# Minibinder mutations against an Actinomycetes PadR-family regulator

Target, a PadR-family DNA-binding transcriptional regulator (possibly a single domain): MLSEEPLHPYAMRQRIRARAYDRMPGVRFTSLYDAVRRLDDAGLVVANEPARAGNRPERTPFTITARGRAELAVWLEDALAADADADGLPAALSFMYPLGRDRVLELLTLRSSRLAATIDADESALAAAEADVENPIFLSEHHFQLARRRAERDWLTSFTAALSSGDLQWPT

Starting binder, 63 residues: SLAEAYARLAEVADNSDDEEELDEAVEAVFEAAEGLSPKQREFVILAVLEEVQGYEERKRRRS

Folding the sequences together gives this model.
Amino acid sequence: MLSEEPLHPYAMRQRIRARAYDRMPGVRFTSLYDAVRRLDDAGLVVANEPARAGNRPERTPFTITARGRAELAVWLEDALAADADADGLPAALSFMYPLGRDRVLELLTLRSSRLAATIDADESALAAAEADVENPIFLSEHHFQLARRRAERDWLTSFTAALSSGDLQWPT
Amino acid sequence: SLAEAYARLAEVADNSDDEEELDEAVEAVFEAAEGLSPKQREFVILAVLEEVQGYEERKRRRS
């Protein structure tokens, strides 16, 4: 046995992790702890040693890993290009700026193409179902989903046109 | 809103040397993200940490 200074490298990392969670920003963000824990367990972030210079607390006791940056990029691209998450597009629109205007246009154009195919399939299925249904009220969920998809298509058409023309300015 | 809070964070991370200003911008993003799904909050956290890391790198290169 080497010494009374007993921390094996694994145990030292676990202690660093525990201390980082103790240093996290205030209780106002109660969901933050759970989210950070999931990211940490997945290897997308890593806990830091406490800062010593200036005796100042770190504003964020975790650092994003290379895997974390890759996962963020994949998520942004998937959320812009597809319907992978019910509310993914609004959040992705908030973070899209580092991708650049042309890349965002490329991804949203792909989304529009996929959405057009979905709308076509929905319209065909709904037309067939309306021919056979006893009471149209039983198709109300399908009509609602189609209305939502059409609204998104119309918004995408206007938004991508405005970005392409320069009528909506990309931030500098 | 979340977009405004994030845009402010990105501006501060790129242009400010004021640590308190950065801290406030980070908190504003976390506050704006409270209504998001658990998965979306994870990606907000990753985005914030990337901006903070960019801030730290900028300060290191200029010192």

The binder's third helix lies along a largely hydrophobic target surface that includes L32, L39, I64, L72, W75 and F95. Its first helix meets target S94 and F95, and its second reaches target F29 and R59. All structures and outcomes here are computed predictions, unverified by experiment.

Each mutant is made from the current lead, initially the starting binder, and compared with it. Mutations are always on the binder.

## Y6F + F43H

In silico, this mutant's affinity falls far below the current lead's, and no reliable pose emerges. Binder Y6 rests on target F95, and binder F43 on target E71, L72 and W75. A smaller, more polar histidine may suit that patch poorly, though neither mutation is isolated.

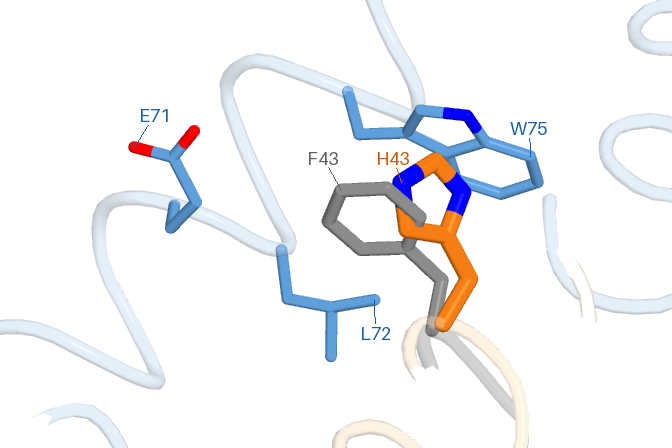
F43H (old side chain gray, new orange) overlaid on the earlier pose, beside target E71, L72 and W75 (blue). Dashes in these pictures mark polar contacts in a single prediction; a bond that most other predictions lack is treated as absent in the text.

## D23P + E34D

Predicted binding is flat with D23P + E34D. Proline gives up the salt bridge to target R59, and the shorter D34 loses a marginal touch on target R28, F29 and S31. These peripheral contacts seem dispensable.

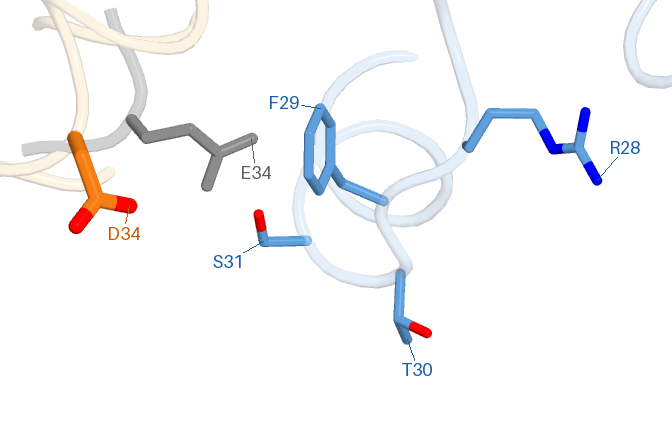
E34D near target R28, F29, T30 and S31.

## E19D + L46P

The binder bearing E19D + L46P is predicted to stick far worse, with no dependable pose. Binder E19 pairs with target R59, while binder L46 nestles among target L39, L44, I64 and L72. Proline is the likelier culprit, since it removes hydrophobic bulk and tends to break helices.

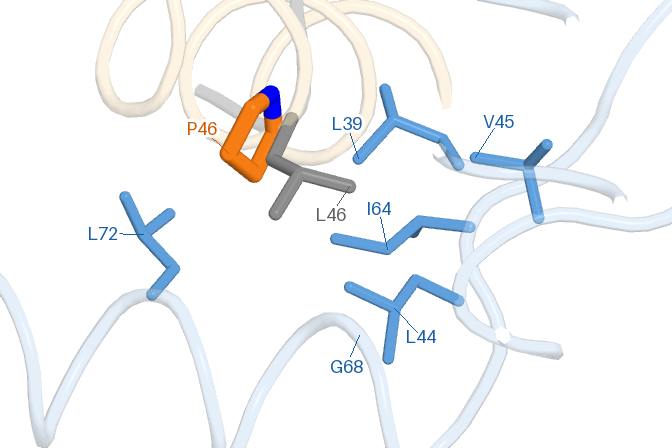
L46P overlaid on the earlier pose, among target L39, L44, V45, I64, G68 and L72.

## I45V + V52T

With I45V + V52T, modelled affinity is neither gained nor lost. Valine keeps target V36 and L39 but no longer reaches L32 and A35. Binder position 52 trades target R59 for T60. A slightly smaller hydrophobe apparently suffices at 45.

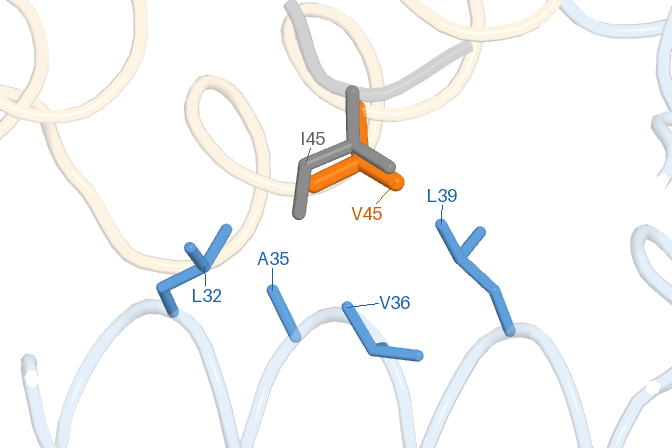
I45V beside target L32, A35, V36 and L39.

## Q40H + F43Y + E51Q

In silico, affinity improves, and this mutant becomes the current lead. Binder H40 lies against target D87 and A91, giving up glutamine's hydrogen bond to the D87 backbone. Binder Y43 keeps the ring on target L72 and W75, and binder Q51 grazes target P98. Binder K39 also gains a salt bridge to target D85. No single mutation can take the credit.

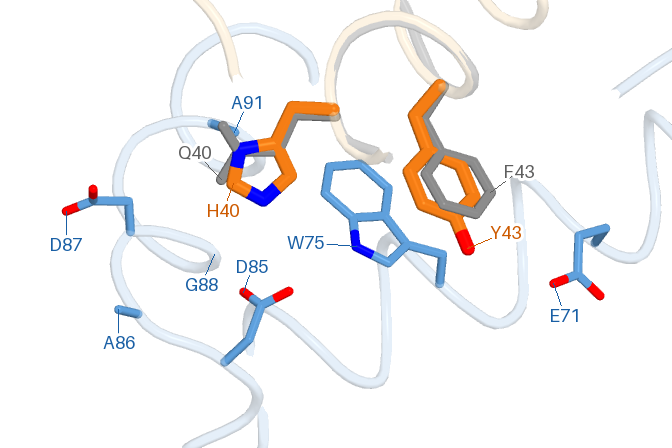
Q40H and F43Y with target E71, W75, D85, A86, D87, G88 and A91.

## H40Q + Y43F + V44A

Predicted binding holds level, so the lead stays. Binder Q40 regains its backbone hydrogen bond, the bridge to target D85 disappears, and binder A44 still touches target F95. Undoing two of the previous mutations at no apparent cost suggests that neither is essential. E51Q may matter, but V44A clouds the comparison.

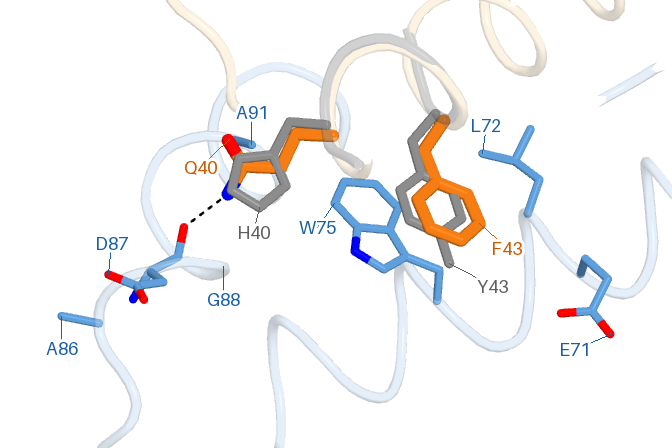
H40Q and Y43F with target E71, L72, W75, A86, D87, G88 and A91.

## A7Y + G54N

The binder bearing A7Y + G54N is expected to stick better and takes over as the current lead. Neither original residue has a lasting target contact. Now binder Y7 lies against target Y97 and P171, and binder N54 hydrogen-bonds to target R69. Either addition could help: aromatic rings pack well on proline, and an amide oxygen suits arginine.

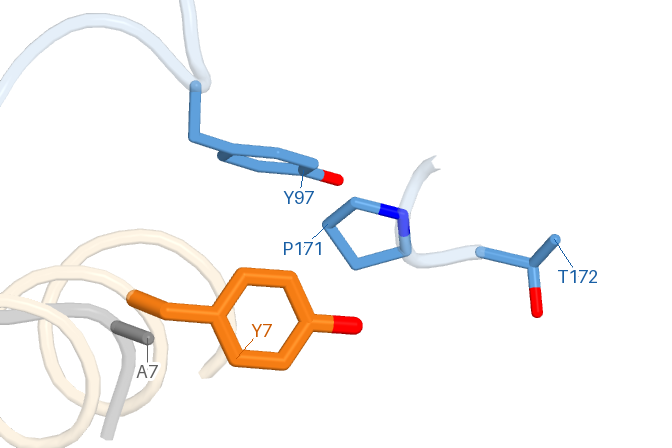
A7Y beside target Y97, P171 and T172.

## L46F + E50Y + Q51M

With these mutations, much of the predicted affinity is lost, and the pose becomes uncertain. Phenylalanine may crowd the leucine's pocket between target L39, L44, I64 and L72. Tyrosine cannot keep binder E50's salt bridge to target R69, while binder Q51 has only a faint contact to lose. The causes cannot be separated.

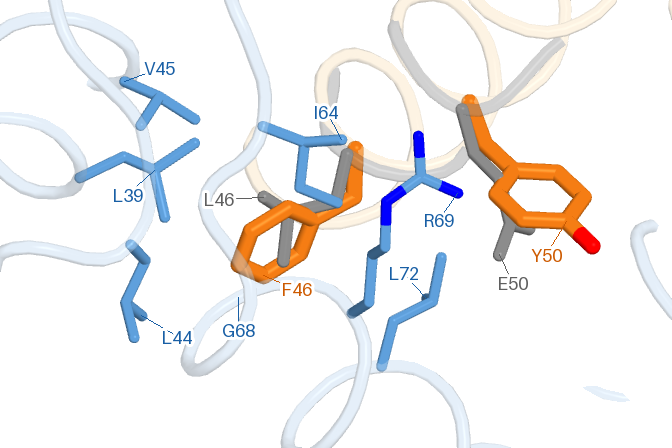
L46F and E50Y with target L39, L44, V45, I64, G68, R69 and L72.

## E19Y + A47N + V52D

In silico, affinity declines relative to the current lead. Binder Y19 lies on target R56 and R59 but forfeits a salt bridge to R56. Binder N47 puts a polar amide against target L72 and F95, and binder D52 brings a charge to target T60. Binder Y43 also loses its hold on target E71 and L72. Burying polar groups may be part of the cost.

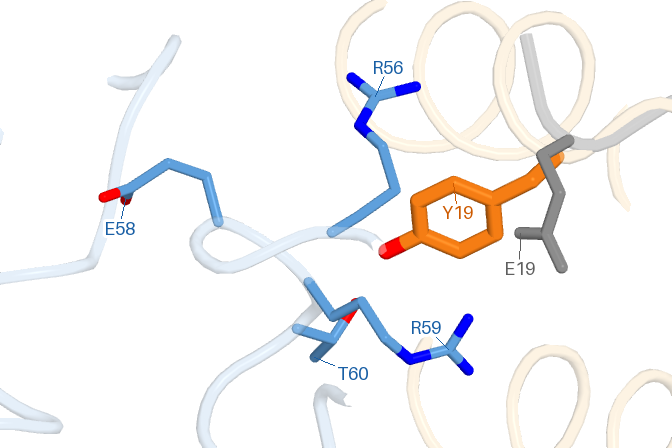
E19Y near target R56, E58, R59 and T60.

## L2S + L22W + E50P

Predicted binding drops sharply. Binder S2 only brushes target S94, where leucine covers both S94 and F95, and binder W22 loses target R59. Binder P50 touches target I64 but abandons the R69 salt bridge, and it probably distorts the main binding helix.

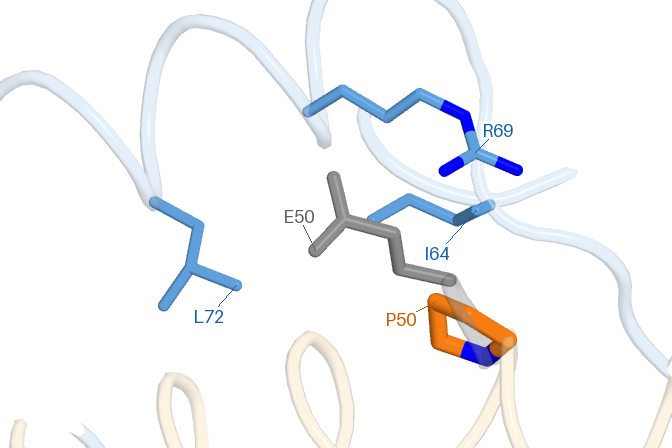
E50P with target I64, R69 and L72.

## Y7F + E42L + Y43D

The binder bearing these mutations is predicted to stick far worse and has no convincing pose. Y7F keeps the ring that meets target Y97 and P171, but E42L removes the charge paired with target R38. Y43D replaces the ring on target L72 and W75 with an acid close to target E71, plausibly the most damaging change.

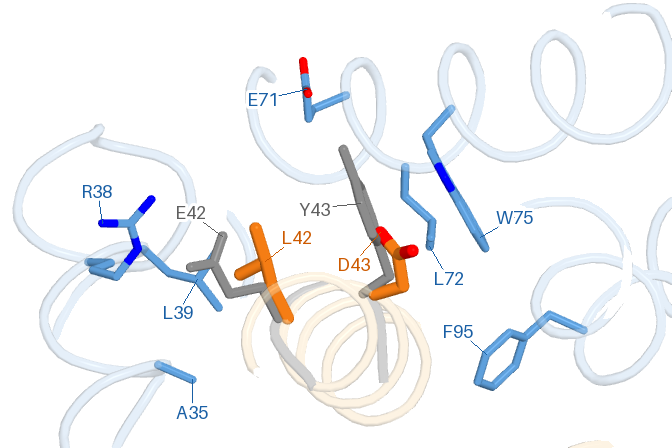
E42L and Y43D overlaid on the earlier pose, with target A35, R38, L39, E71, L72, W75 and F95.

## E27Q + E34M

With E27Q + E34M, computed affinity is essentially unchanged. Binder Q27 loses the salt bridge to target R28, and both new side chains merely skim target F29. This edge of the site again seems to contribute little.

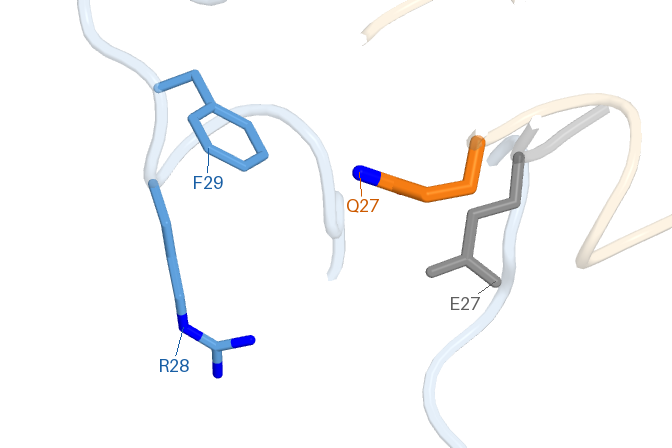
E27Q near target R28 and F29.

## Y6F + A10Y + D23Y

In silico, affinity rises, making this mutant the current lead. Binder F6 keeps target F95 and P98, while binder Y10 reaches target Y97 and P98 from a previously idle position. Binder Y23 trades its salt bridge for packing on target R59 and T60, and binder E20 now pairs with R59.

The added aromatic surface is a plausible cause, though no mutation is isolated. That Y6F is tolerated here also points to F43H as the problem in the first mutant.

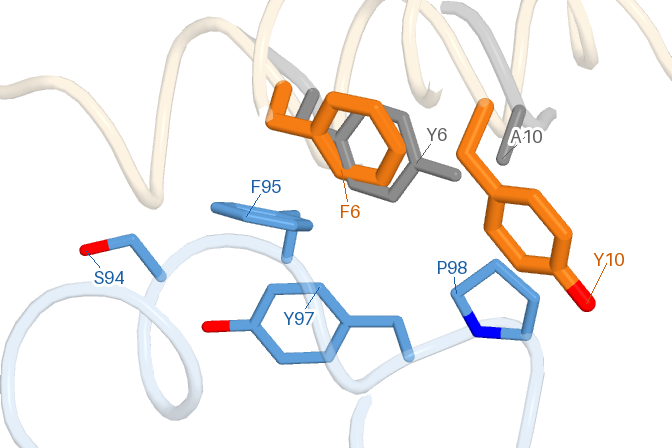
Y6F and A10Y with target S94, F95, Y97 and P98.

## F30L + A47Y + E50M

Predicted binding goes down. Binder L30 no longer reaches target L32, and binder Y47 shifts from target L72 and F95 to P98. Binder M50 packs against target I64 and L72 but cannot form the salt bridge to R69.

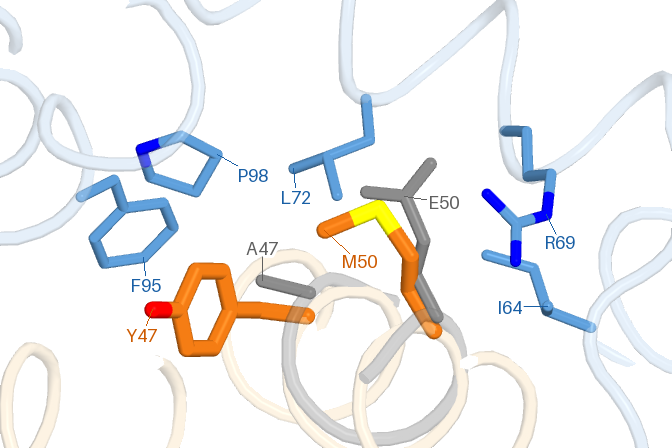
E50M and A47Y with target I64, R69, L72, F95 and P98.

## A3G + D14Q + A47Y

This mutant is expected to stick about as well as the current lead. Binder G3 only grazes target S94 and Y97, and binder position 14 stays off the interface. Binder Y47 lies on target F95 and P98. Since tyrosine is accommodated here, F30L or E50M more likely explains the previous decline.

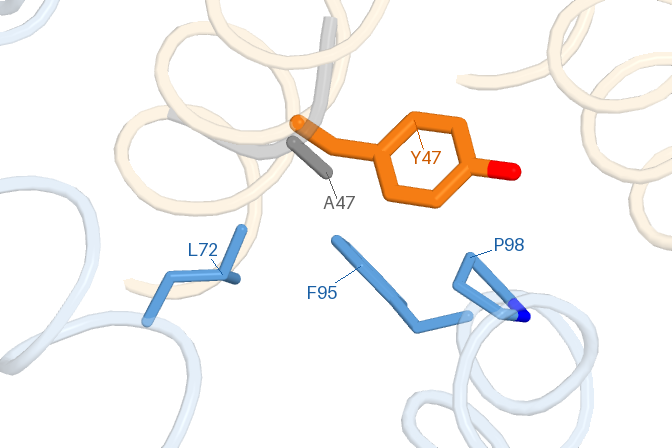
A47Y beside target L72, F95 and P98.

## A3G + V26A

With A3G + V26A, predicted affinity stays about the same. Glycine again loosens the contact with target S94, and binder position 26 makes no stable target contact with either side chain. Neither methyl-rich valine at 26 nor alanine at 3 appears necessary.

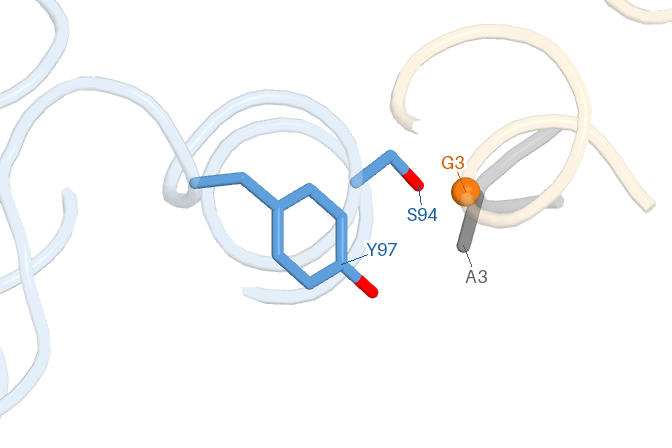
A3G near target S94 and Y97.

## F6L + E27Y

In silico, affinity is on par with the current lead. Binder L6 keeps target F95 and trades P98 for S94, so an aliphatic side chain seems adequate there. Binder Y27 loses a faint touch on target G26 and finds no replacement.

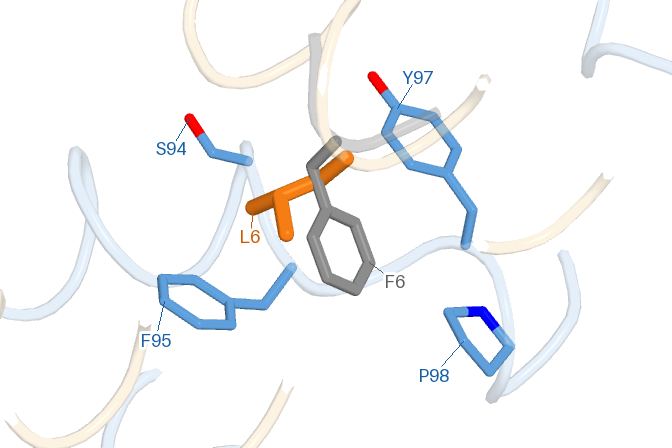
F6L with target S94, F95, Y97 and P98.

## Final design

The best design is the Y6F + A10Y + D23Y mutant, which also carries A7Y + Q40H + F43Y + E51Q + G54N. It is predicted to bind far better than the starting binder, with a confidently modelled interface.

Final sequence: SLAEAFYRLYEVADNSDDEEELYEAVEAVFEAAEGLSPKHREYVILAVLEQVQNYEERKRRRS

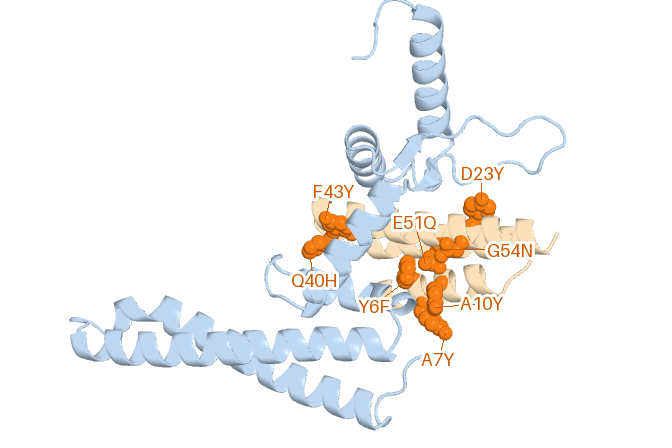
The final complex, with the target pale blue, the binder pale orange and side chains that differ from the start as orange spheres.

## What this target wants

The predictions favor a continuous third helix with a hydrophobic face. On the binder, that means isoleucine or valine at 45 against target V36 and L39, and leucine at 46 and 49. Position 43 suits phenylalanine or tyrosine against target L72 and W75. Around this core, the best design has E42 paired with target R38, and E50 and N54 engaging target R69.

On the first helix, the predictions favor tyrosines at 7 and 10 over target Y97, P98 and P171, with an aromatic or leucine at 6 on target F95. Binder positions 3, 23, 27 and 34 look permissive.

The changes to avoid are proline in the third helix, phenylalanine at 46, histidine or aspartate at 43, asparagine at 47, and loss of the acid at 42 or 50. Each appears only alongside other mutations, so its individual cost remains an inference.